Client: The target is a Cro/CI family transcriptional regulator from Pasteurellaceae.

Target sequence: MTSLTEIINSFGSVLKAAEYLNVSHSAVHRWLKAEALPRTEWTGETNYAERLSQALGGKLSKEEILKIAHPRNNQTANPAGRGKRTK

Starting antibody Fv: VH: EVQLVESGGGVVQPGRSLRLSCAASGFTFSDYFMHWVRQAPGKGPEWVAVILAGGGIKHSADSVKGRFTISRDNSFNTLYLQMNSLGPEDTAVYYCAREAQPIGPGSGGNRFDFWGQGTLVTVSS VL: QSVLTQPPSVSGAPGQRVTISCTGSSSFIGSGNGVHWYQQLPGRAPKLLIFDNNKRASGVPDRFSGSKSGTSASLAITGLQTEDEAYYYCQSYDKSRKRTVFGGGTKVTVL

Folding the sequences together gives this model.
């Protein structure tokens, strides 16, 4: 399965991907840590998935990238456990 | 240095199968989209298939869809092409090609910065 | 029938300039996809020459140049040399069909 990390690595480095998208290196690093694009992608405030799709020549559509990089699809299959570990 | 070395070509009868391999070295194979491109005698190149870096997403030319399967093994830095139901129209030199990475806004990949020397497949009765 | 159309041949004497056209539809070449050019010497694999319309690949002499206007791209070779005798192919990506498309090729003959 293609991941957001694999998409970003196809630029050669996080820095090159950040330059391509005109965002900070730390923004891309945060997305990779989350395995998700920022929620502004779904509110329509940003268009990173569309720009990534264009960089890939349309080999992945915007919709496919949004599915891969959705916040609910992070690395763990049990996100409910994150909020309930403490009393 | 980047190297791409194809193997597995040969002479086969119509209806038979072949599996091509491409050994990659000199770069981080798992970061690159990889392609097969073929060239029939006296003709220009014809794109055959692409496989994305993770191996889960593939696209192929209509002329080979359903008969050819591109795959990769990132732990062995190897690209494959399984060719089934071969016909005379599949006779060509088959090249392994690496897709260049994007370099800026408006400048994606979609170009082949390194090619192997090819392996000849001849389909003849 | 190729989506990208090239003349089958062009020729020139040593030292002259030759140009090779590559024409496609506005939905293809005119849509912002880059046009790339390859040189294929006899018996060899194609070699990337020009990418993204006008950028030279590493090691390519500056007598090779590319341009794009509207639905047409052009490769120019100035100071033509005998080793430039080869086939030249344009290439782009068809985003709607998710496939790579090559032109039919142009043989450059050095007289």

Consultant: The structures are all models, so read every effect on binding as a prediction rather than a measurement.

Client: Numbering each chain sequentially, what would you expect heavy L52→E with heavy H59→K to do to binding?

Consultant: Probably weaken it greatly. In the starting design, these CDR-H2 residues meet a target loop: L52 rests against target K59 and L60, and H59 hydrogen-bonds to the backbone of target K59. The variant has no reliable pose. Charging a nonpolar contact or placing lysine beside lysine could each be costly, but I cannot separate the two.

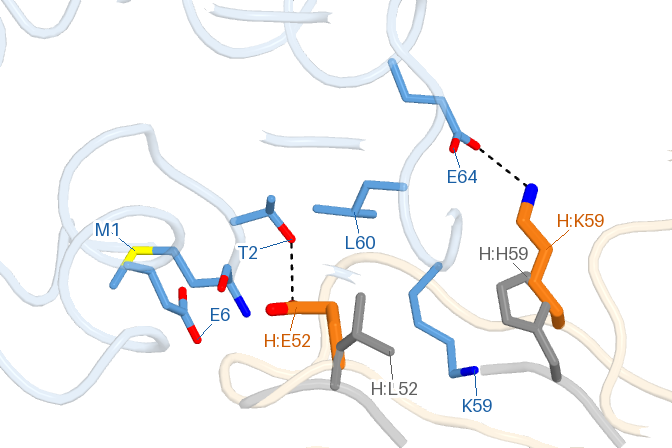
Heavy L52→E and H59→K near target K59, L60 and E64, with old side chains gray, new ones orange and target residues blue. Each close-up shows one of several predicted models, with close polar atoms joined by dashes; a bond that most other predictions lack is treated as absent in the text.

Client: Does heavy L52→T alone reduce affinity?

Consultant: Yes, the predicted drop is large, again with no dependable pose. Threonine is shorter and more polar than leucine. Both replacements tried here suggest that target K59 and L60 favor a nonpolar neighbor with leucine's reach.

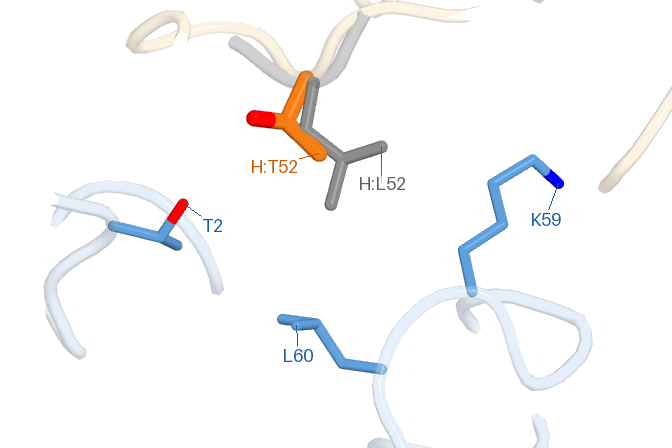
Heavy L52→T laid onto the earlier pose, beside target T2, K59 and L60.

Client: Is the variant with heavy A53→I and heavy P102→F predicted to be the better binder?

Consultant: Yes, predicted better, and it becomes the current lead. A53 in CDR-H2 has no consistent contact, whereas isoleucine reaches target S10 and F11. In CDR-H3, proline lies against target F11 and A55, while phenylalanine meets Y20, Q54 and A55. Heavy V50 also picks up target K59. The larger nonpolar side chains plausibly cover the target's helices better, though neither change can take the credit alone.

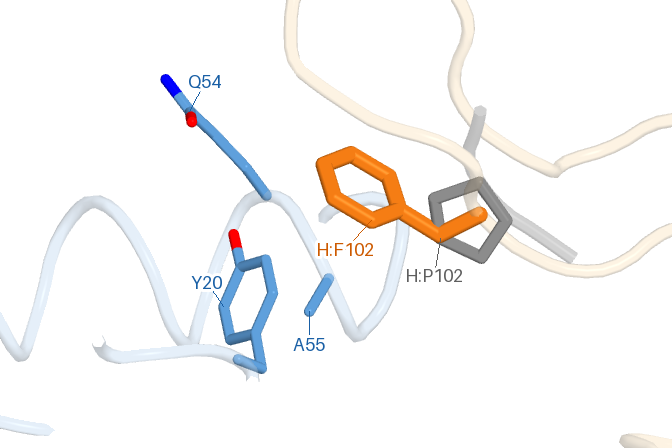
Heavy P102→F beside target Y20, Q54 and A55, with the old binder laid onto the new pose.

Client: What would you expect from heavy G109→L?

Consultant: Probably much weaker binding. This CDR-H3 glycine has no stable target contact in the current lead, yet leucine leaves the model without a convincing pose. Lost contacts cannot explain that; the loop may need glycine's flexibility or small size.

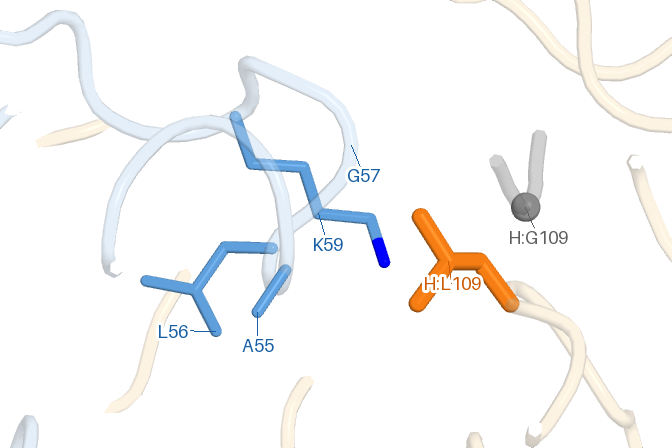
Heavy G109→L near target A55, L56, G57 and K59.

Client: Does heavy F33→H lower affinity?

Consultant: No, it is predicted to raise it, so H33 joins the current lead. Phenylalanine in CDR-H1 presses against target L56 and K59. Histidine only grazes those residues and S10, and heavy V50 loses its contact with target K59. The contacts do not account for the gain, although a smaller, more polar ring may sit more comfortably near the lysine.

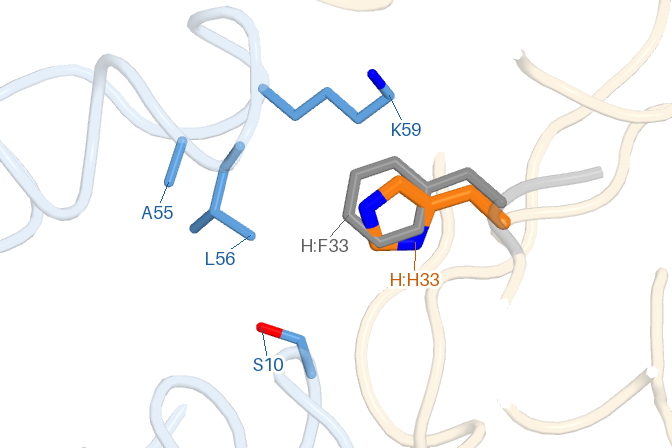
Heavy F33→H beside target S10, A55, L56 and K59.

Client: Is heavy G56→L predicted to bind better?

Consultant: No, predicted far worse. The CDR-H2 glycine just brushes target E6, while leucine settles against target M1. Meanwhile heavy L52 loses target S10, heavy I57 loses target I7, and light K98 loses target K59. I infer that adding a side chain here disturbs how the loop sits.

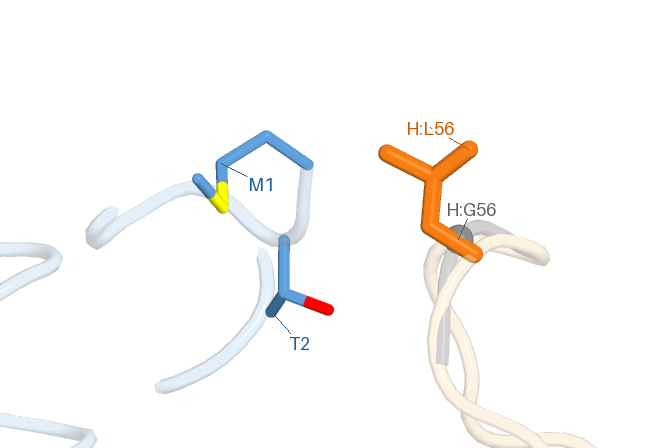
Heavy G56→L near target M1 and T2, with the old binder laid onto the new pose.

Client: How would you expect heavy H33→Q with heavy N110→H to affect binding?

Consultant: They probably weaken it sharply. H33 makes only glancing contacts, but N110 in CDR-H3 lies against target G57 and hydrogen-bonds to both its backbone and target K59. No trustworthy pose emerges for the variant. A histidine ring may not reproduce asparagine's bonding geometry, though the change at 33 could also contribute.

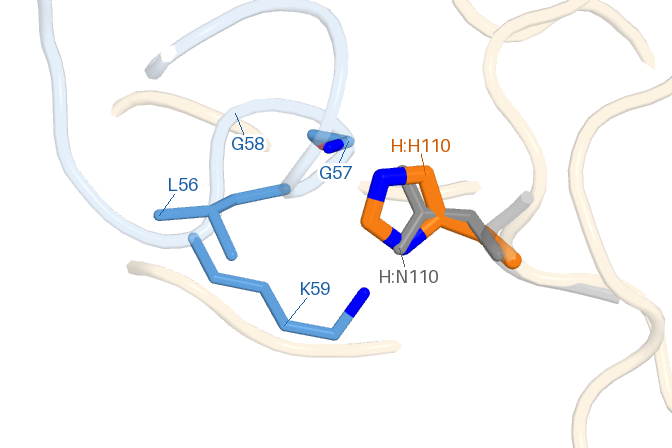
Heavy N110→H laid onto the earlier pose, beside target L56, G57, G58 and K59.

Client: Does heavy I53→H reduce affinity?

Consultant: Yes, substantially, according to the prediction. Isoleucine sits on target S10, and histidine touches both N9 and S10. However, heavy L52 loses target S10, and heavy I57 trades target E6 and I7 for L60. The polar ring seems to shift CDR-H2 along the target, so an extra contact at one position comes at its neighbors' expense.

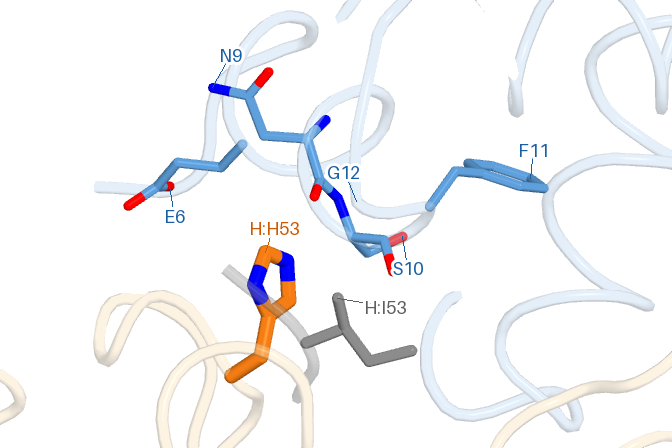
Heavy I53→H beside target E6, N9, S10, F11 and G12.

Client: Is heavy R111→Y predicted to be an improvement?

Consultant: Yes, predicted better, and Y111 is carried into the current lead. Neither arginine nor tyrosine at this CDR-H3 position keeps in contact with the target, so the contacts offer no explanation. Tyrosine might support the loop's shape, or removing a positive charge might help near a lysine-bearing surface.

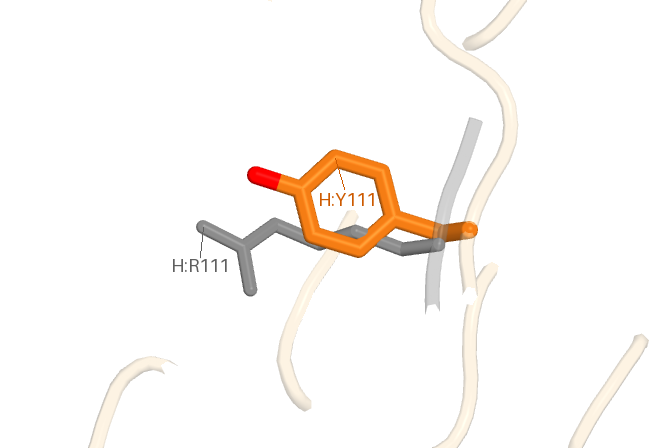
Heavy R111→Y, with no target residue close enough to be drawn.

Client: What, if anything, would you expect light K95→R to do?

Consultant: Probably next to nothing, so the current lead keeps its lysine. Both side chains lie against target G58 from CDR-L3. Each is long and positively charged, and arginine's broader tip apparently finds nothing more to engage.

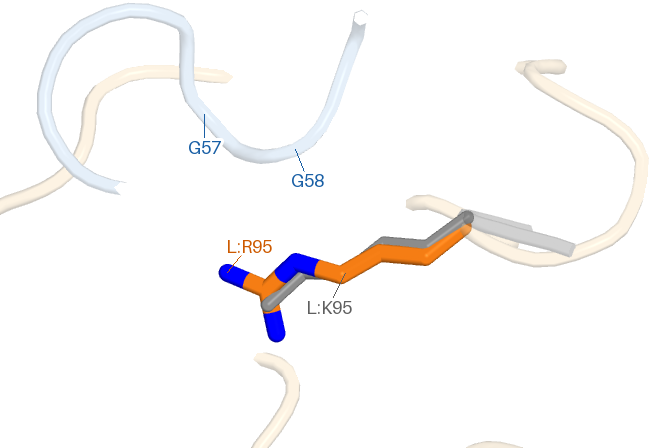
Light K95→R beside target G57 and G58.

Client: Do heavy G108→Y and light K98→E together lower affinity?

Consultant: Yes, the modeled loss is large, and the antibody adopts a different pose. In the current lead, G108 in CDR-H3 skims target G57, while K98 in CDR-L3 lies along target K59 and L60 and forms a salt bridge with E64. Afterward, tyrosine grazes target N9 and G12, and glutamate hydrogen-bonds to target S13 and rests on L15. Reversing the charge opposite E64 is a plausible cause, but so is tyrosine's bulk.

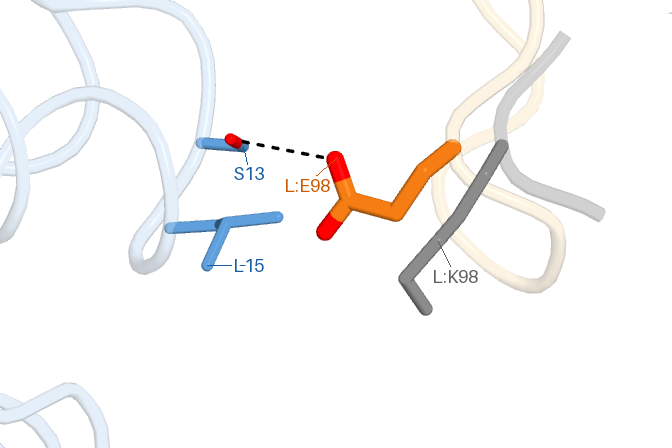
Light K98→E near target S13 and L15, with the old binder laid onto the new pose.

Client: Is light Y93→R predicted to bind more tightly?

Consultant: No, predicted far worse. This CDR-L3 tyrosine packs against target K59. Arginine keeps that contact and adds a hydrogen bond to the target G57 backbone, but it brings positive charge close to the lysine. Light K98 also slips off target K59 and L60. Repulsion likely outweighs the new bond.

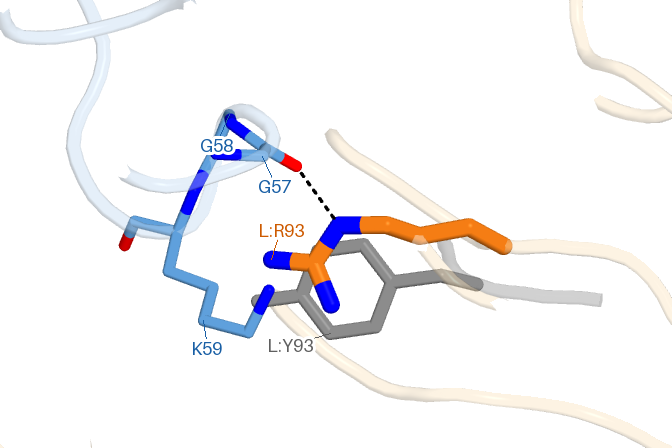
Light Y93→R beside target G57, G58 and K59.

Client: What would you expect of light K98→D?

Consultant: Probably a severe weakening, with no credible pose. Aspartate is too short to match lysine's contacts along target K59 and L60, and it would face target E64 with a like charge. This step isolates the position and, with the earlier glutamate, suggests that an acid is unwelcome here.

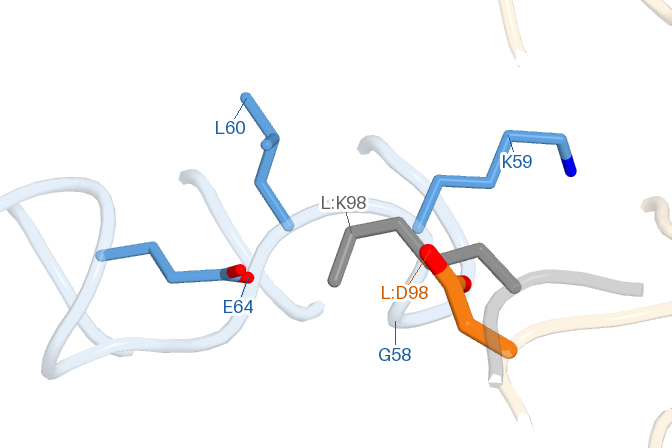
Light K98→D near target G58, K59, L60 and E64.

Client: Does heavy N110→Q with light K95→T reduce affinity?

Consultant: Yes, it is predicted to fall steeply, and the pose becomes uncertain. Glutamine keeps the amide but extends it, which could spoil the hydrogen bonds to target G57 and K59. Threonine may fall short of target G58, which lysine and arginine both reach. Either change could be responsible.

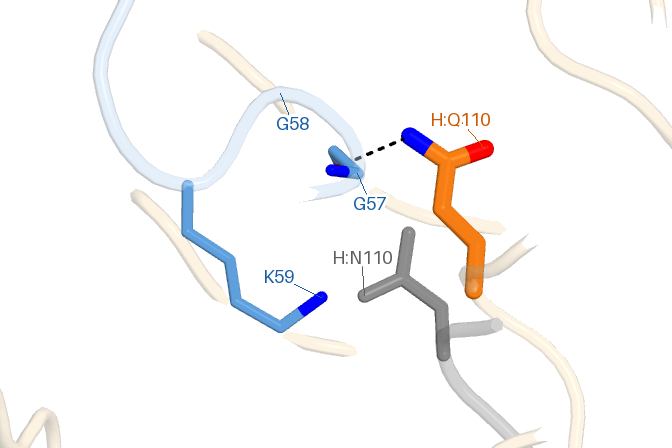
Heavy N110→Q beside target G57, G58 and K59.

Client: Is the heavy D31→Q variant predicted to be the better binder?

Consultant: No, predicted much worse. Aspartate in CDR-H1 forms a salt bridge with target K16, which neutral glutamine scarcely reaches. The backbone hydrogen bond from heavy I53 to target S10 also disappears. The charge pair probably helps anchor this side of the interface.

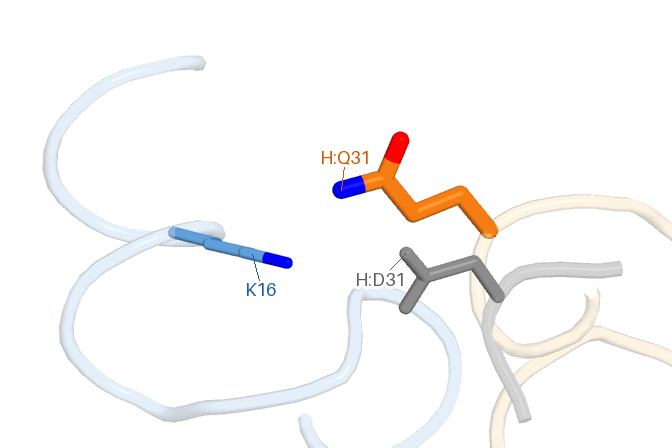
Heavy D31→Q beside target K16.

Client: What would you expect heavy G56→T to do to binding strength?

Consultant: Probably weaken it, though less drastically than several other changes. Where glycine only brushes target E6, threonine packs against it and forms a hydrogen bond. Yet heavy I53 loses its backbone bond to target S10. As with leucine, a local gain accompanies a loss nearby, suggesting that the loop sits best with glycine.

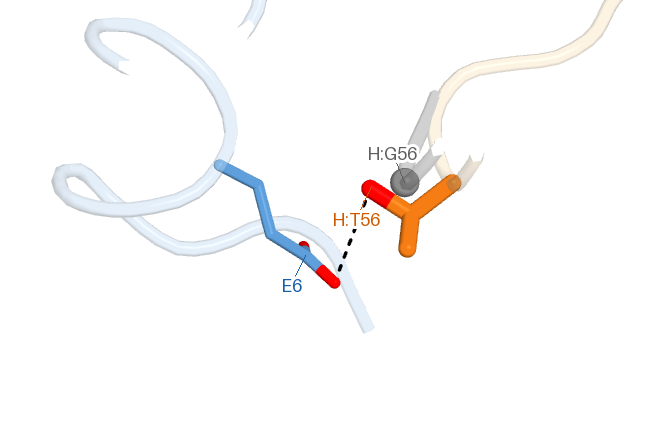
Heavy G56→T beside target E6.

Client: Does heavy I53→S lower affinity?

Consultant: Yes, by a wide margin in the model. Isoleucine covers target S10 while its backbone hydrogen-bonds to that residue. Serine bonds to the S10 backbone but no longer packs there. Heavy L52 also loses target S10, heavy F102 loses target Q54, and light K98 loses target L60. A small polar group appears unable to hold the interface in the same arrangement.

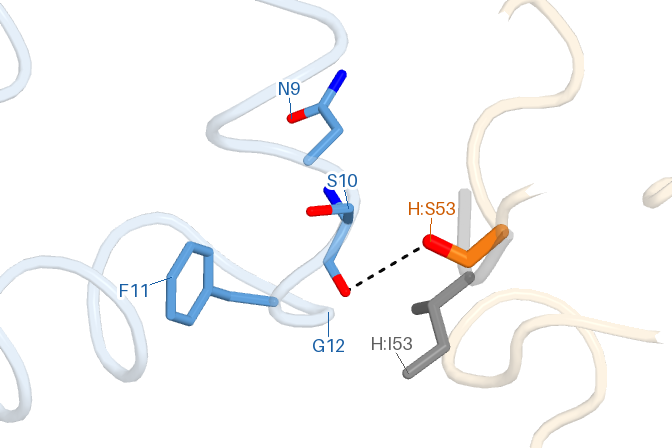
Heavy I53→S beside target N9, S10, F11 and G12.

Client: Is heavy I53→L predicted to bind better?

Consultant: No, predicted far worse. Leucine still contacts target S10, but the backbone hydrogen bond is gone, as are the contacts of heavy F102 with target Q54 and light K98 with target L60. Taken with histidine and serine, this suggests that isoleucine's shape, branching close to the backbone, matters as well as its nonpolar character.

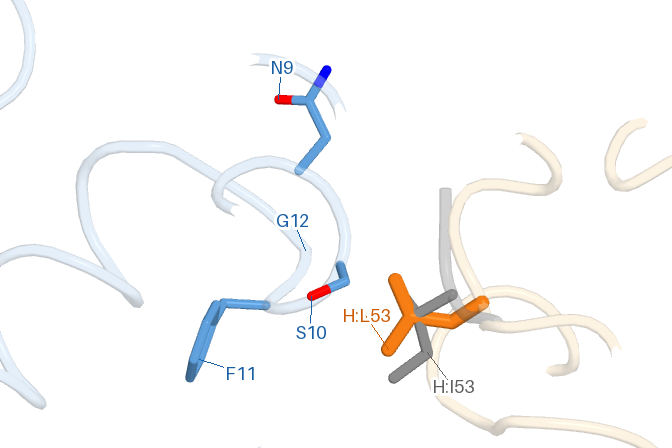
Heavy I53→L beside target N9, S10, F11 and G12.

Client: Which design comes out best overall?

Consultant: The current lead, carrying heavy F33→H, A53→I, P102→F and R111→Y with the light chain unchanged. It is predicted to bind far better than the starting design, and its modeled interface is a confident one.

Its sequence is: VH: EVQLVESGGGVVQPGRSLRLSCAASGFTFSDYHMHWVRQAPGKGPEWVAVILIGGGIKHSADSVKGRFTISRDNSFNTLYLQMNSLGPEDTAVYYCAREAQFIGPGSGGNYFDFWGQGTLVTVSS VL: QSVLTQPPSVSGAPGQRVTISCTGSSSFIGSGNGVHWYQQLPGRAPKLLIFDNNKRASGVPDRFSGSKSGTSASLAITGLQTEDEAYYYCQSYDKSRKRTVFGGGTKVTVL

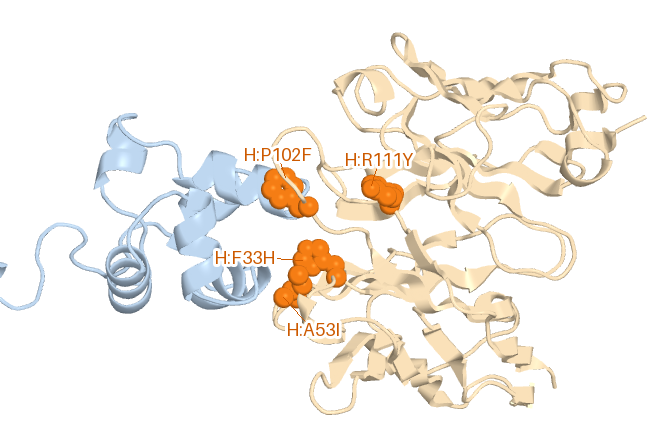
The whole final complex, with the target pale blue, the binder pale orange and side chains that differ from the start shown as orange spheres.

Client: What does this target want from a binder?

Consultant: The predictions favor a close fit around the target loop from G57 to L60, centered on K59. Heavy E99 supplies an acid for that lysine, heavy N110 and H59 supply hydrogen bonds, and heavy L52 and light Y93 supply uncharged packing surfaces. Target G58 accepts either lysine or arginine at light 95.

On the helices, they favor isoleucine at heavy 53 against target S10, with heavy I57 covering target T2, E6 and I7. The aromatic ring of heavy F102 meets target Y20, Q54 and A55, although its benefit is never isolated. Opposite charges complete the interface, with heavy D31 facing target K16 and light K98 facing target E64. Histidine at heavy 33 and tyrosine at heavy 111 are also preferred, for reasons the contacts leave open.

The predictions argue against an acid at light 98, a positive charge at light 93, a neutral replacement for heavy D31, polar residues at heavy 52 or 53, and added side chains at heavy G56 and G109. Even leucine for isoleucine at heavy 53 fares poorly, and a new hydrogen bond tends not to pay when established contacts are lost with it.